# Shaping a nanobody against a winged helix-turn-helix regulator

The target is a winged helix-turn-helix transcriptional regulator from Thermomonosporaceae, possibly one domain of the full protein.

Target sequence: MMVELDGEAPLRVQLADLVAARIADGTYPPRTAIPSGAELAAECDVSPRTATEAVKILKARGLVRGVPGKAVIVKADALDVLESTAPEAG

Starting nanobody: EVQLVESGGGTVQPGGSLRLSCEVSGTIFGRTAWGWDRQAPGKQRELVATITRRGHTSYADSVKGRFAISRDKDKNTVYLEMNNLKPEDTAVYYCDVSQRYPDDDDELFSWGQGTQVTVSS

Predicted complex (target, then binder):
């Protein structure tokens, strides 16, 4: 199954926002792994490089961390991070 | 330094209920989340539930709808209400806290000594 990233922002940003939304709605709970970069790239029909860049964006936002030799993990406080960085209404 | 002391464990029959408590003492800094993990004999530790400073909760699929995590800020205490307990819930339950500064990638985890929960038929 594929998810279309057809917005105007760069694909890496759109993918990062998709993953962040899944963290926010509980699809990727705190302290659990997100899909690998290869799995995300395949799901969204984007290059592996785009997925790698999306993960870097998520790390910079404080939402995930990488574990050497292991999957990328959602931080324990990620839902608070998302609340503090949510776009303002209006 | 942060210390965590769990209590409320015990033995119950299947279908029973328990409420675990975790008293947290010491200085908490930065971004913070609390949680409960458990470890059954011969199995790896697994995450059960988390709650953030702002009150966001998350649960393992195996306990959704049966367990509820909550926090009393005034008592600096974290709770785990466990309902409809099953034999597979038998484990040592550990309270934990994670702390980090917002611009730091590293999370500092602290755990308590654990409290035994046994569900026997």
């Amino acid at each position: 199954m594929m998810v279309e990233l057809d917005g105007e922002a760069p694909l890496r940003v759109q993918l990062a926002d998709l993953v962040a939304a899944r963290i926010a709605d509980g699809t990727y709970p705190p302290r659990t792994a997100i899909p690998s970069g290869a799995e995300l790239a395949a799901e969204c029909d984007v290059s592996p490089r785009t997925a790698t860049e999306a993960v870097k964006i998520l790390k910079a936002r404080g939402l995930v961390r990488g574990v050497p030799g292991k999957a990328v993990i959602v931080k324990a406080d990620a839902l608070d991070v998302l609340e503090s960085t949510a776009p303002e209404a209006g | 330094e942060v210390q965590l002391v769990e209590s409320g464990g015990g033995t119950v029959q299947p279908g029973g209920s328990l409420r675990l408590s975790c008293e947290v003492s010491g200085t908490i800094f930065g971004r913070t989340a609390w949680g409960w993990d458990r470890q059954a004999p011969g199995k790896q530790r697994e995450l059960v539930a988390t709650i953030t400073r702002r009150g966001h909760t998350s649960y393992a699929d195996s306990v959704k709808g049966r367990f509820a995590i909550s926090r009393d800020k005034d008592k600096n205490t974290v709770y785990l209400e466990m309902n409809n307990l099953k034999p597979e819930d038998t484990a040592v339950y550990y309270c934990d806290v994670s702390q980090r500064y917002p611009d730091d990638d590293d999370e500092l985890f602290s755990w308590g000594q654990g409290t035994q929960v046994t569900v026997s038929s």

Numbering is sequential along each chain, with no antibody scheme. The site on the target includes a loop and helix from K75 to S84, with acidic D77, D80 and E83, a stretch with basic K59 and R65, and a loop bearing P30 and R31. The binder has its own R31, in CDR1.

All structures and effects on binding here are computed predictions rather than measurements. Each step makes substitutions in the parent sequence, the best design so far, and is compared with it.

## CDR2 and CDR3 along the target's loop and helix

What's the binding verdict on T52D/D96E/E107R? Unfavorable: much weaker predicted binding. In the parent sequence, binder T52 hydrogen-bonds to target D80, while binder D96 and E107 form salt bridges with target R31 and R65, respectively. The variant cannot be placed reliably. Like charges facing each other at binder positions 52 and 107 are a plausible cause.

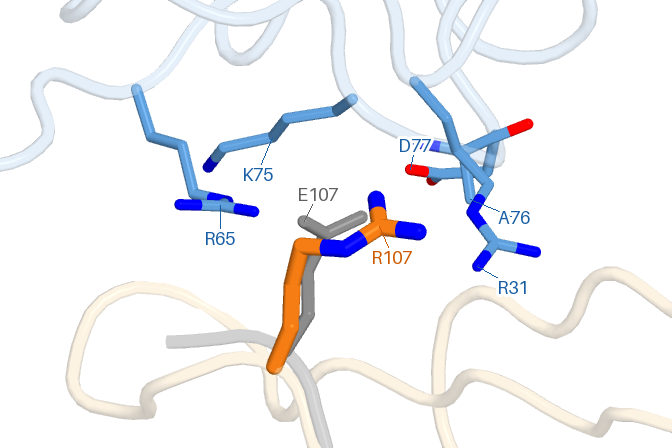
E107R overlaid on the parent's pose near target R65, K75 and A76, with the old side chain gray, the new one orange and target residues blue. These views use one predicted model apiece and draw its polar contacts as dashes; the text follows the consensus of the predictions, so the two can differ.

Does S98V help, hurt or do neither? It helps predicted binding. In CDR3, serine only grazes target A76, whereas valine packs against it. A branched nonpolar side chain probably suits the alanine's methyl group better than a hydroxyl does. S98V joins the parent sequence.

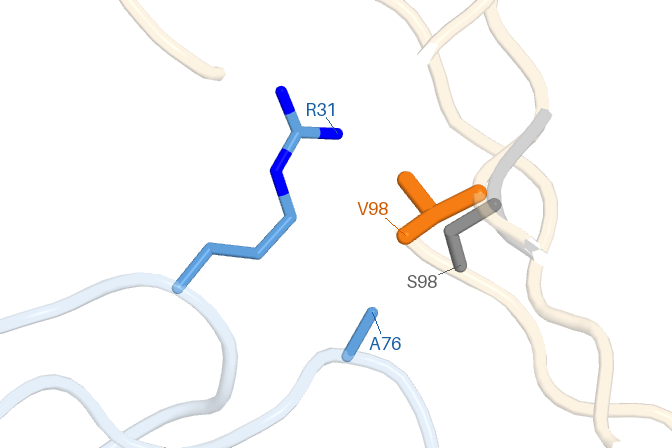
S98V beside target R31 and A76.

Is this binder improved by R54S/D96E/E107L? It appears not; predicted binding worsens greatly. The original residues form salt bridges with target E83, R31 and R65, respectively, and the variant has no dependable pose. Leucine can supply neither binder E107's charge nor its hydrogen bond to the target A76 backbone, which may contribute.

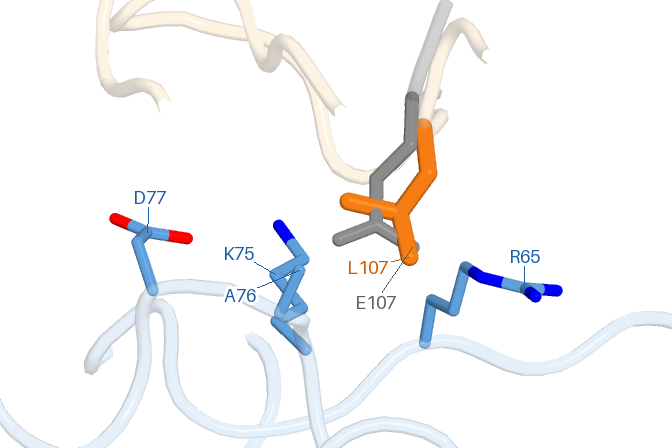
E107L overlaid on the parent's pose near target R65, K75 and A76.

Does T52A make the binder stick better? No, it makes modelled binding worse. Alanine in this CDR2 position still rests against target D80 but cannot hydrogen-bond to it, and binder H56 loses its packing on D80 too. This single substitution suggests that the threonine hydroxyl helps seat CDR2 on the helix.

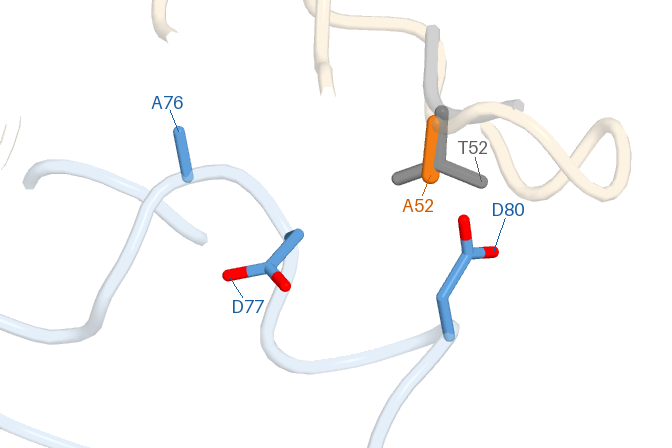
T52A beside target A76, D77 and D80.

Would D105E tighten or loosen the grip? Neither, the prediction suggests. The longer CDR3 side chain trades a salt bridge with target K75 for one with target K59, and hydrogen bonds involving backbone atoms appear with target G66 and K75. The exchange seems to balance out, and the parent sequence keeps D105.

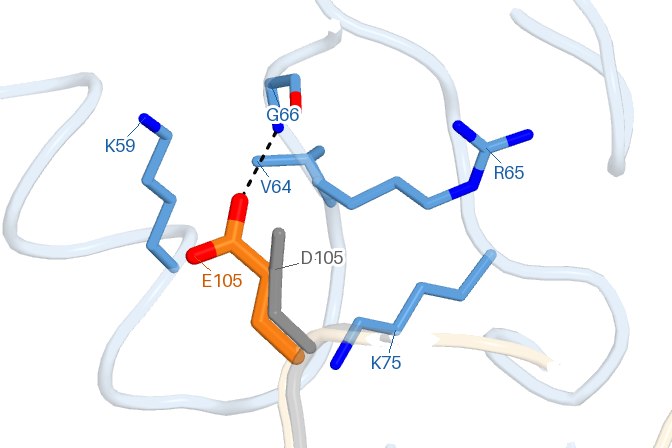
D105E among target K59, R65, G66 and K75.

## Around target K75, D77 and D80

What's the verdict on G30K/Q99E/R100N? Indifferent: no real change in predicted binding. Binder K30 merely brushes target E88, and position 99 makes no lasting contact either way. R100N gives up a salt bridge to target D77 and a hydrogen bond to the target G62 backbone, but also removes a positive charge beside target K75. These effects may offset each other.

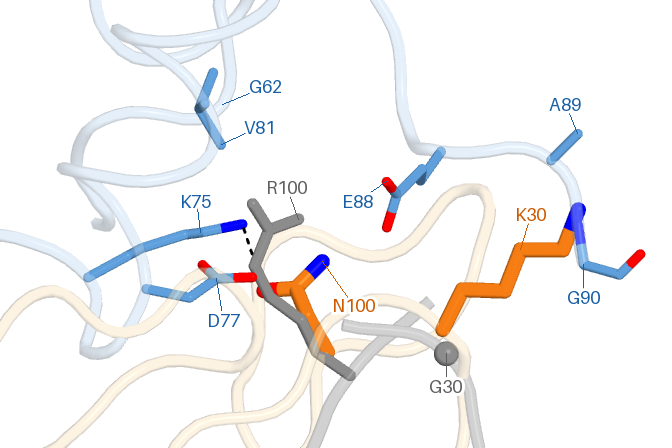
R100N and G30K with target G62, K75, D77 and E88.

Is R53Q/R54L/R100L helpful, harmful or neutral? Neutral, as computed. Binder positions 53 and 54 hydrogen-bond to target D80 through the backbone, so those bonds survive new side chains. The leucines keep packing against the target while the salt bridges to its E83 and D77 disappear, suggesting that these arginine charges are dispensable.

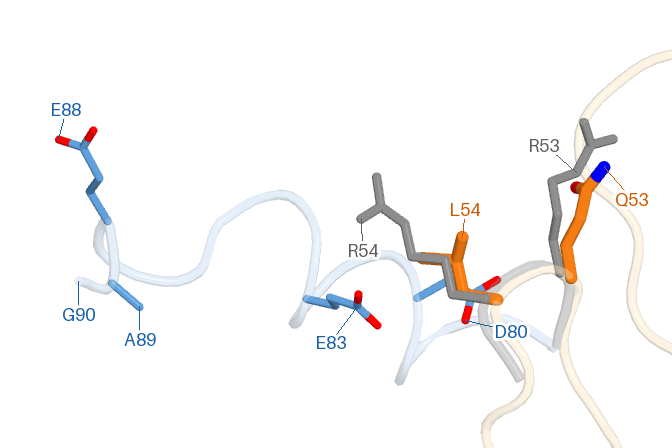
R54L and R53Q near target D80 and E83.

Is the binder improved by R100N/E107S/F109G? It appears not; predicted binding worsens. Binder N100 still touches target K75, but S107 loses the glutamate's hold on target R65, K75 and A76, and G109 has no ring to lay against target R31. Since R100N is tolerated in an earlier combination, the other two substitutions are likelier causes.

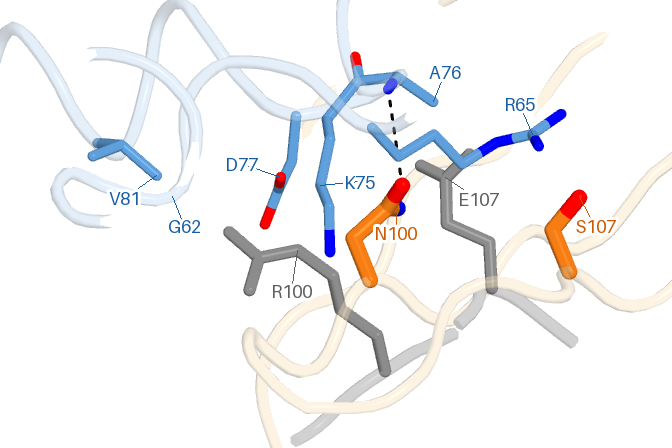
R100N and E107S near target R65, K75, A76 and D77.

Does T52N/R53L/R100Y make the binder stick better? No, predicted binding is far worse. The parent residues hydrogen-bond to target D80 and G62, and no trustworthy pose shows what replaces those bonds. Asparagine may fit threonine's place poorly, or the tyrosine ring may be hard to accommodate, but this step cannot separate them.

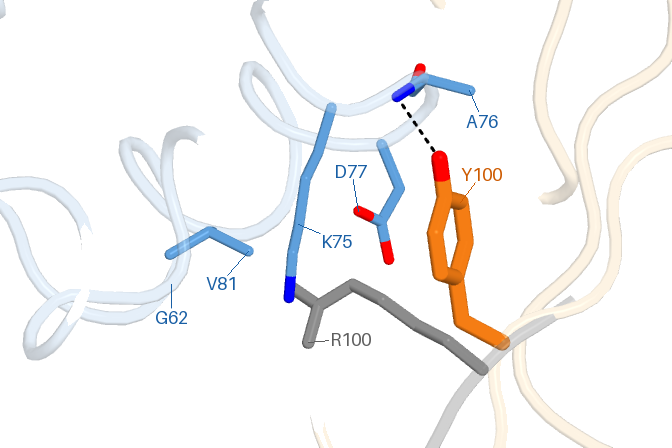
R100Y near target G62, K75 and D77.

## The target's P30–R31 loop and the neighboring surface

Would A33V/S58G/D96L tighten or loosen the grip? Loosen it considerably, by prediction. Binder V33, in CDR1, adds packing on target D77, but G58 loses contact with target P30, and L96 gives up the salt bridge to target R31. A greasy side chain beside that arginine may be costly, though the blame could be shared.

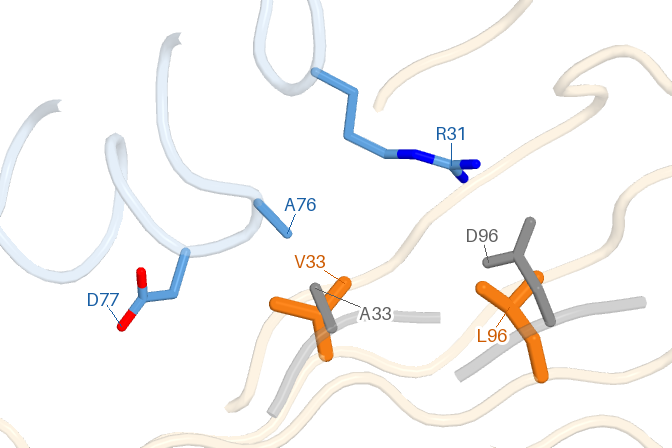
A33V and D96L with target R31, A76 and D77.

What's the binding verdict on T52F/R54H/S58L? Unfavorable: far weaker modelled binding. These CDR2 positions normally meet target D80, E83 and P30, and the variant finds no convincing placement. Phenylalanine lacks the hydroxyl that bonds to target D80, and extra bulk at binder positions 52 and 58 may crowd the interface.

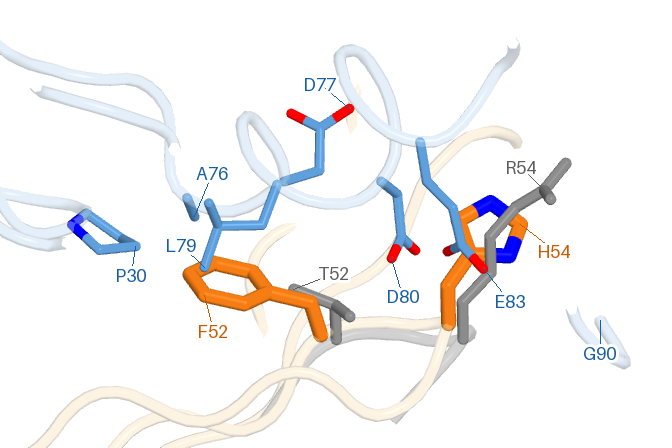
T52F and R54H overlaid on the parent's pose near target P30, D80 and E83.

Does R31W/R54N/D96E help, hurt or do neither? It hurts predicted binding. Tryptophan loses binder R31's salt bridge to target D77 and its packing on target V81. Binder N54 hydrogen-bonds to target E83, and E96 keeps the bridge to target R31, although binder D37 loses its own. Losing the CDR1 arginine is a plausible cause, but it is not isolated here.

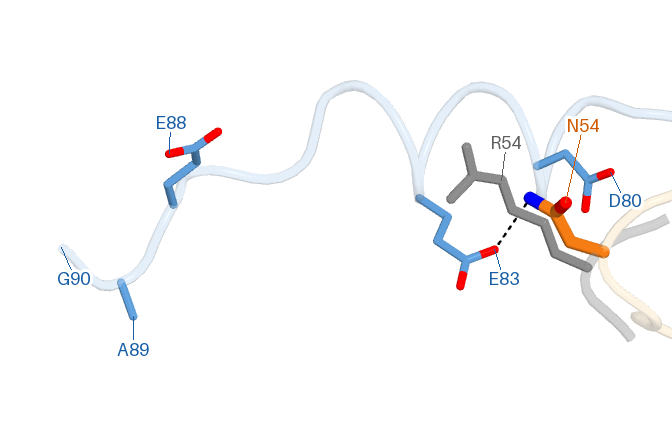
R54N beside target D80 and E83.

Is the binder improved by S58Q/D105E/F109V? It appears not; computed binding falls sharply. Binder Q58 keeps contact with target P30 and adds target L79. Binder E105 stays against target R65 without a salt bridge, and V109 loses contact with target R31. D105E alone is neutral, which points toward the lost ring, the larger residue at 58, or the combination.

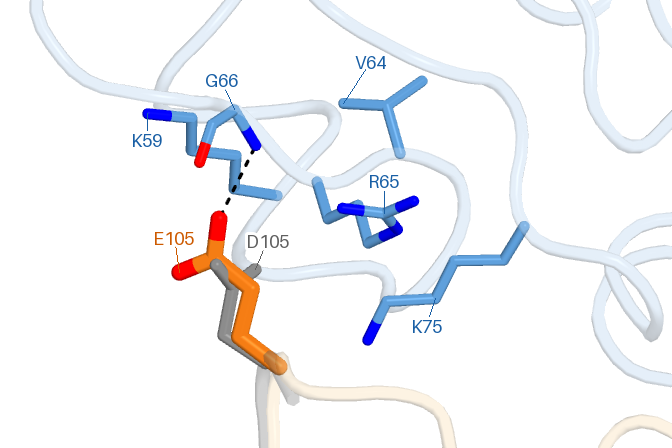
D105E near target R65, G66 and K75.

Does A33R/R100W/D105Q make the binder stick better? No, it makes predicted binding much worse. Without a reliable pose, any explanation is tentative. Binder A33 sits against target A76, where arginine may not fit, while the other substitutions remove the charges that pair with target D77 and K75.

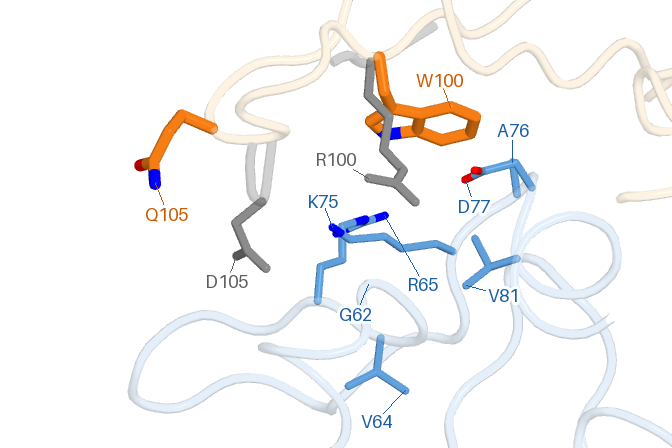
R100W and D105Q overlaid on the parent's pose near target R65, K75 and D77.

## Charged contacts across the binding loops

Would R54K tighten or loosen the grip? Likely neither, as modelled. Lysine keeps the backbone hydrogen bond to target D80 and the packing on target D80 and E83, but lacks the salt bridge to E83. That bridge again seems to add little, and the parent sequence keeps R54.

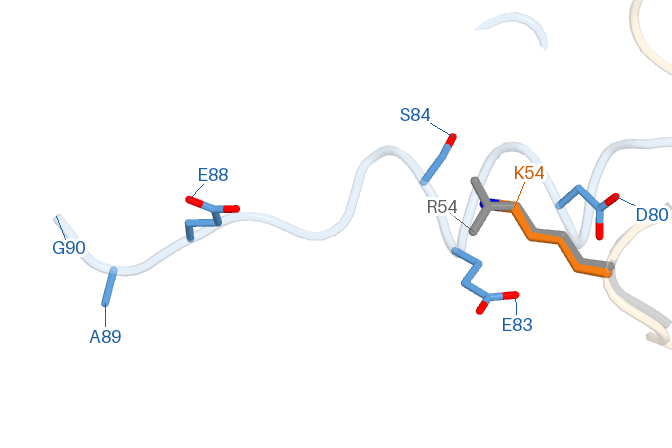
R54K beside target D80, E83 and S84.

What's the verdict on R100N/D104S/D105E? Favorable: stronger predicted binding. Binder N100 hydrogen-bonds to target K75, where arginine placed a like charge. A backbone hydrogen bond to that lysine is lost at binder position 104 and appears at 105. Meanwhile, binder R31 takes over the bond to the target G62 backbone, though it also nears target K75, and binder A33 gains contact with target D77.

Neither R100N nor D105E brings a gain in earlier steps, so the benefit may depend on D104S or on the combination. All three enter the parent sequence.

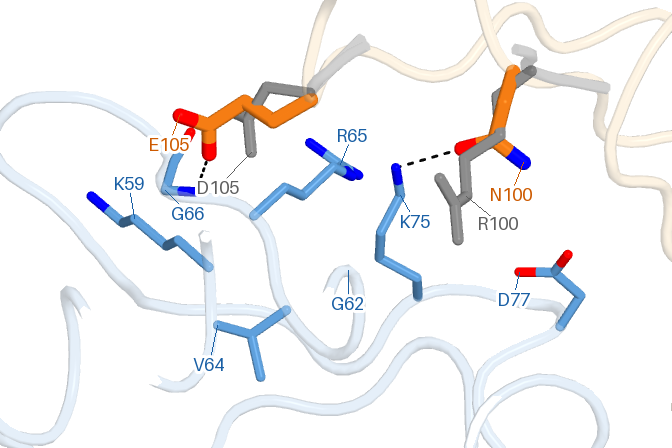
D105E and R100N among target G62, R65, G66 and K75.

Is F29P/G30K/D96N helpful, harmful or neutral? Helpful, according to the prediction. Binder positions 29 and 30 have no lasting target contact before or after, and N96 only skims target R31, giving up the salt bridge. Elsewhere, binder R31 gains packing on target G62 and binder N100 on target K75. Binder E105 gains a bridge to target K59 while losing its bond to target G66.

The substituted residues' own contacts do not explain the gain, though proline might favor a useful CDR1 shape. All three substitutions are carried forward.

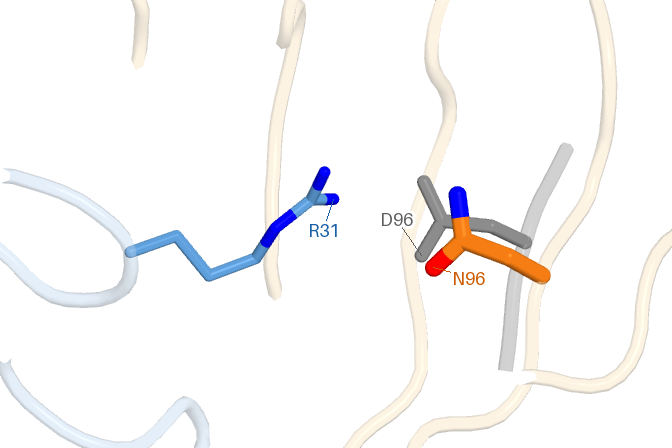
D96N beside target R31.

Is the binder improved by R31K/H56N/E107G? It appears not; predicted binding worsens greatly. Despite keeping the charge, binder K31 loses the arginine's contacts with target G62, D77 and V81. Binder G107 loses those with target R65, K75 and A76. Binder N56 adds a hydrogen bond to target D80, apparently too little to compensate.

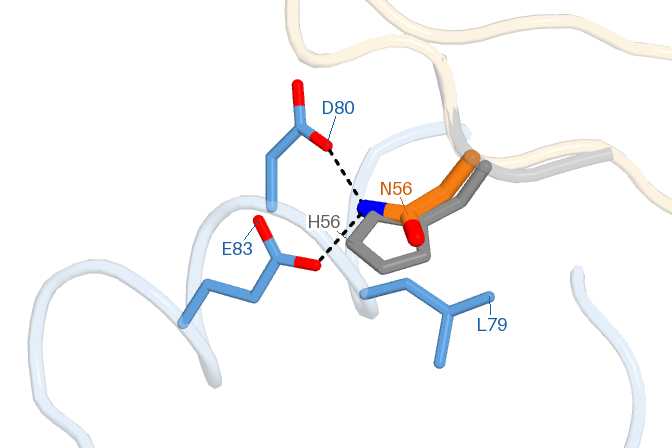
H56N beside target L79, D80 and E83.

Does E105P/D106P/E107T make the binder stick better? No, expected binding is far worse. The parent's glutamates pair with target K59 and R65, while binder D106 hardly reaches the target. The variant yields no credible pose. Removing the acids probably costs attraction to this basic patch, and adjacent prolines may distort CDR3.

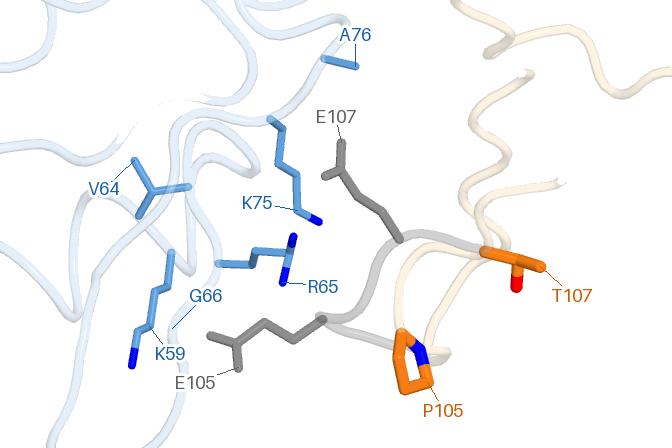
E105P and E107T overlaid on the parent's pose near target K59, R65 and K75.

## The whole interface

The best design carries F29P/G30K/D96N/S98V/R100N/D104S/D105E. It has a confidently modelled interface and is predicted to bind far better than the starting nanobody.

Final sequence: EVQLVESGGGTVQPGGSLRLSCEVSGTIPKRTAWGWDRQAPGKQRELVATITRRGHTSYADSVKGRFAISRDKDKNTVYLEMNNLKPEDTAVYYCNVVQNYPDSEDELFSWGQGTQVTVSS

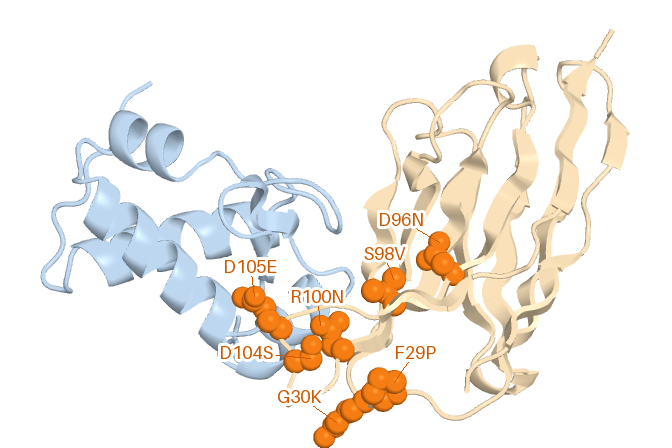
The final complex, with the target pale blue, the binder pale orange and side chains that differ from the start as orange spheres.

What does this target want from a binder? The clearest predictions, from single substitutions, favor threonine at binder position 52 to hydrogen-bond with target D80, and valine at 98 to pack against target A76.

Combined substitutions give less direct evidence. They favor binder R31 against target D77 and V81, binder E107 against target R65 and A76, and the ring of binder F109 against target R31. They also favor small residues at 33 and 58. Binder N100 and E105 suit target K75 and K59 in the final combination, and position 96 appears to accept a short polar residue without a charge. Positions 53 and 54 look more permissive, probably because they hold target D80 through the backbone.

The predictions disfavor removing the hydroxyl at binder position 52. They also disfavor combinations that replace binder R31, E107 or F109, add bulk at 33, 52 or 58, put leucine or glutamate at 96, or place a large aromatic ring at 100.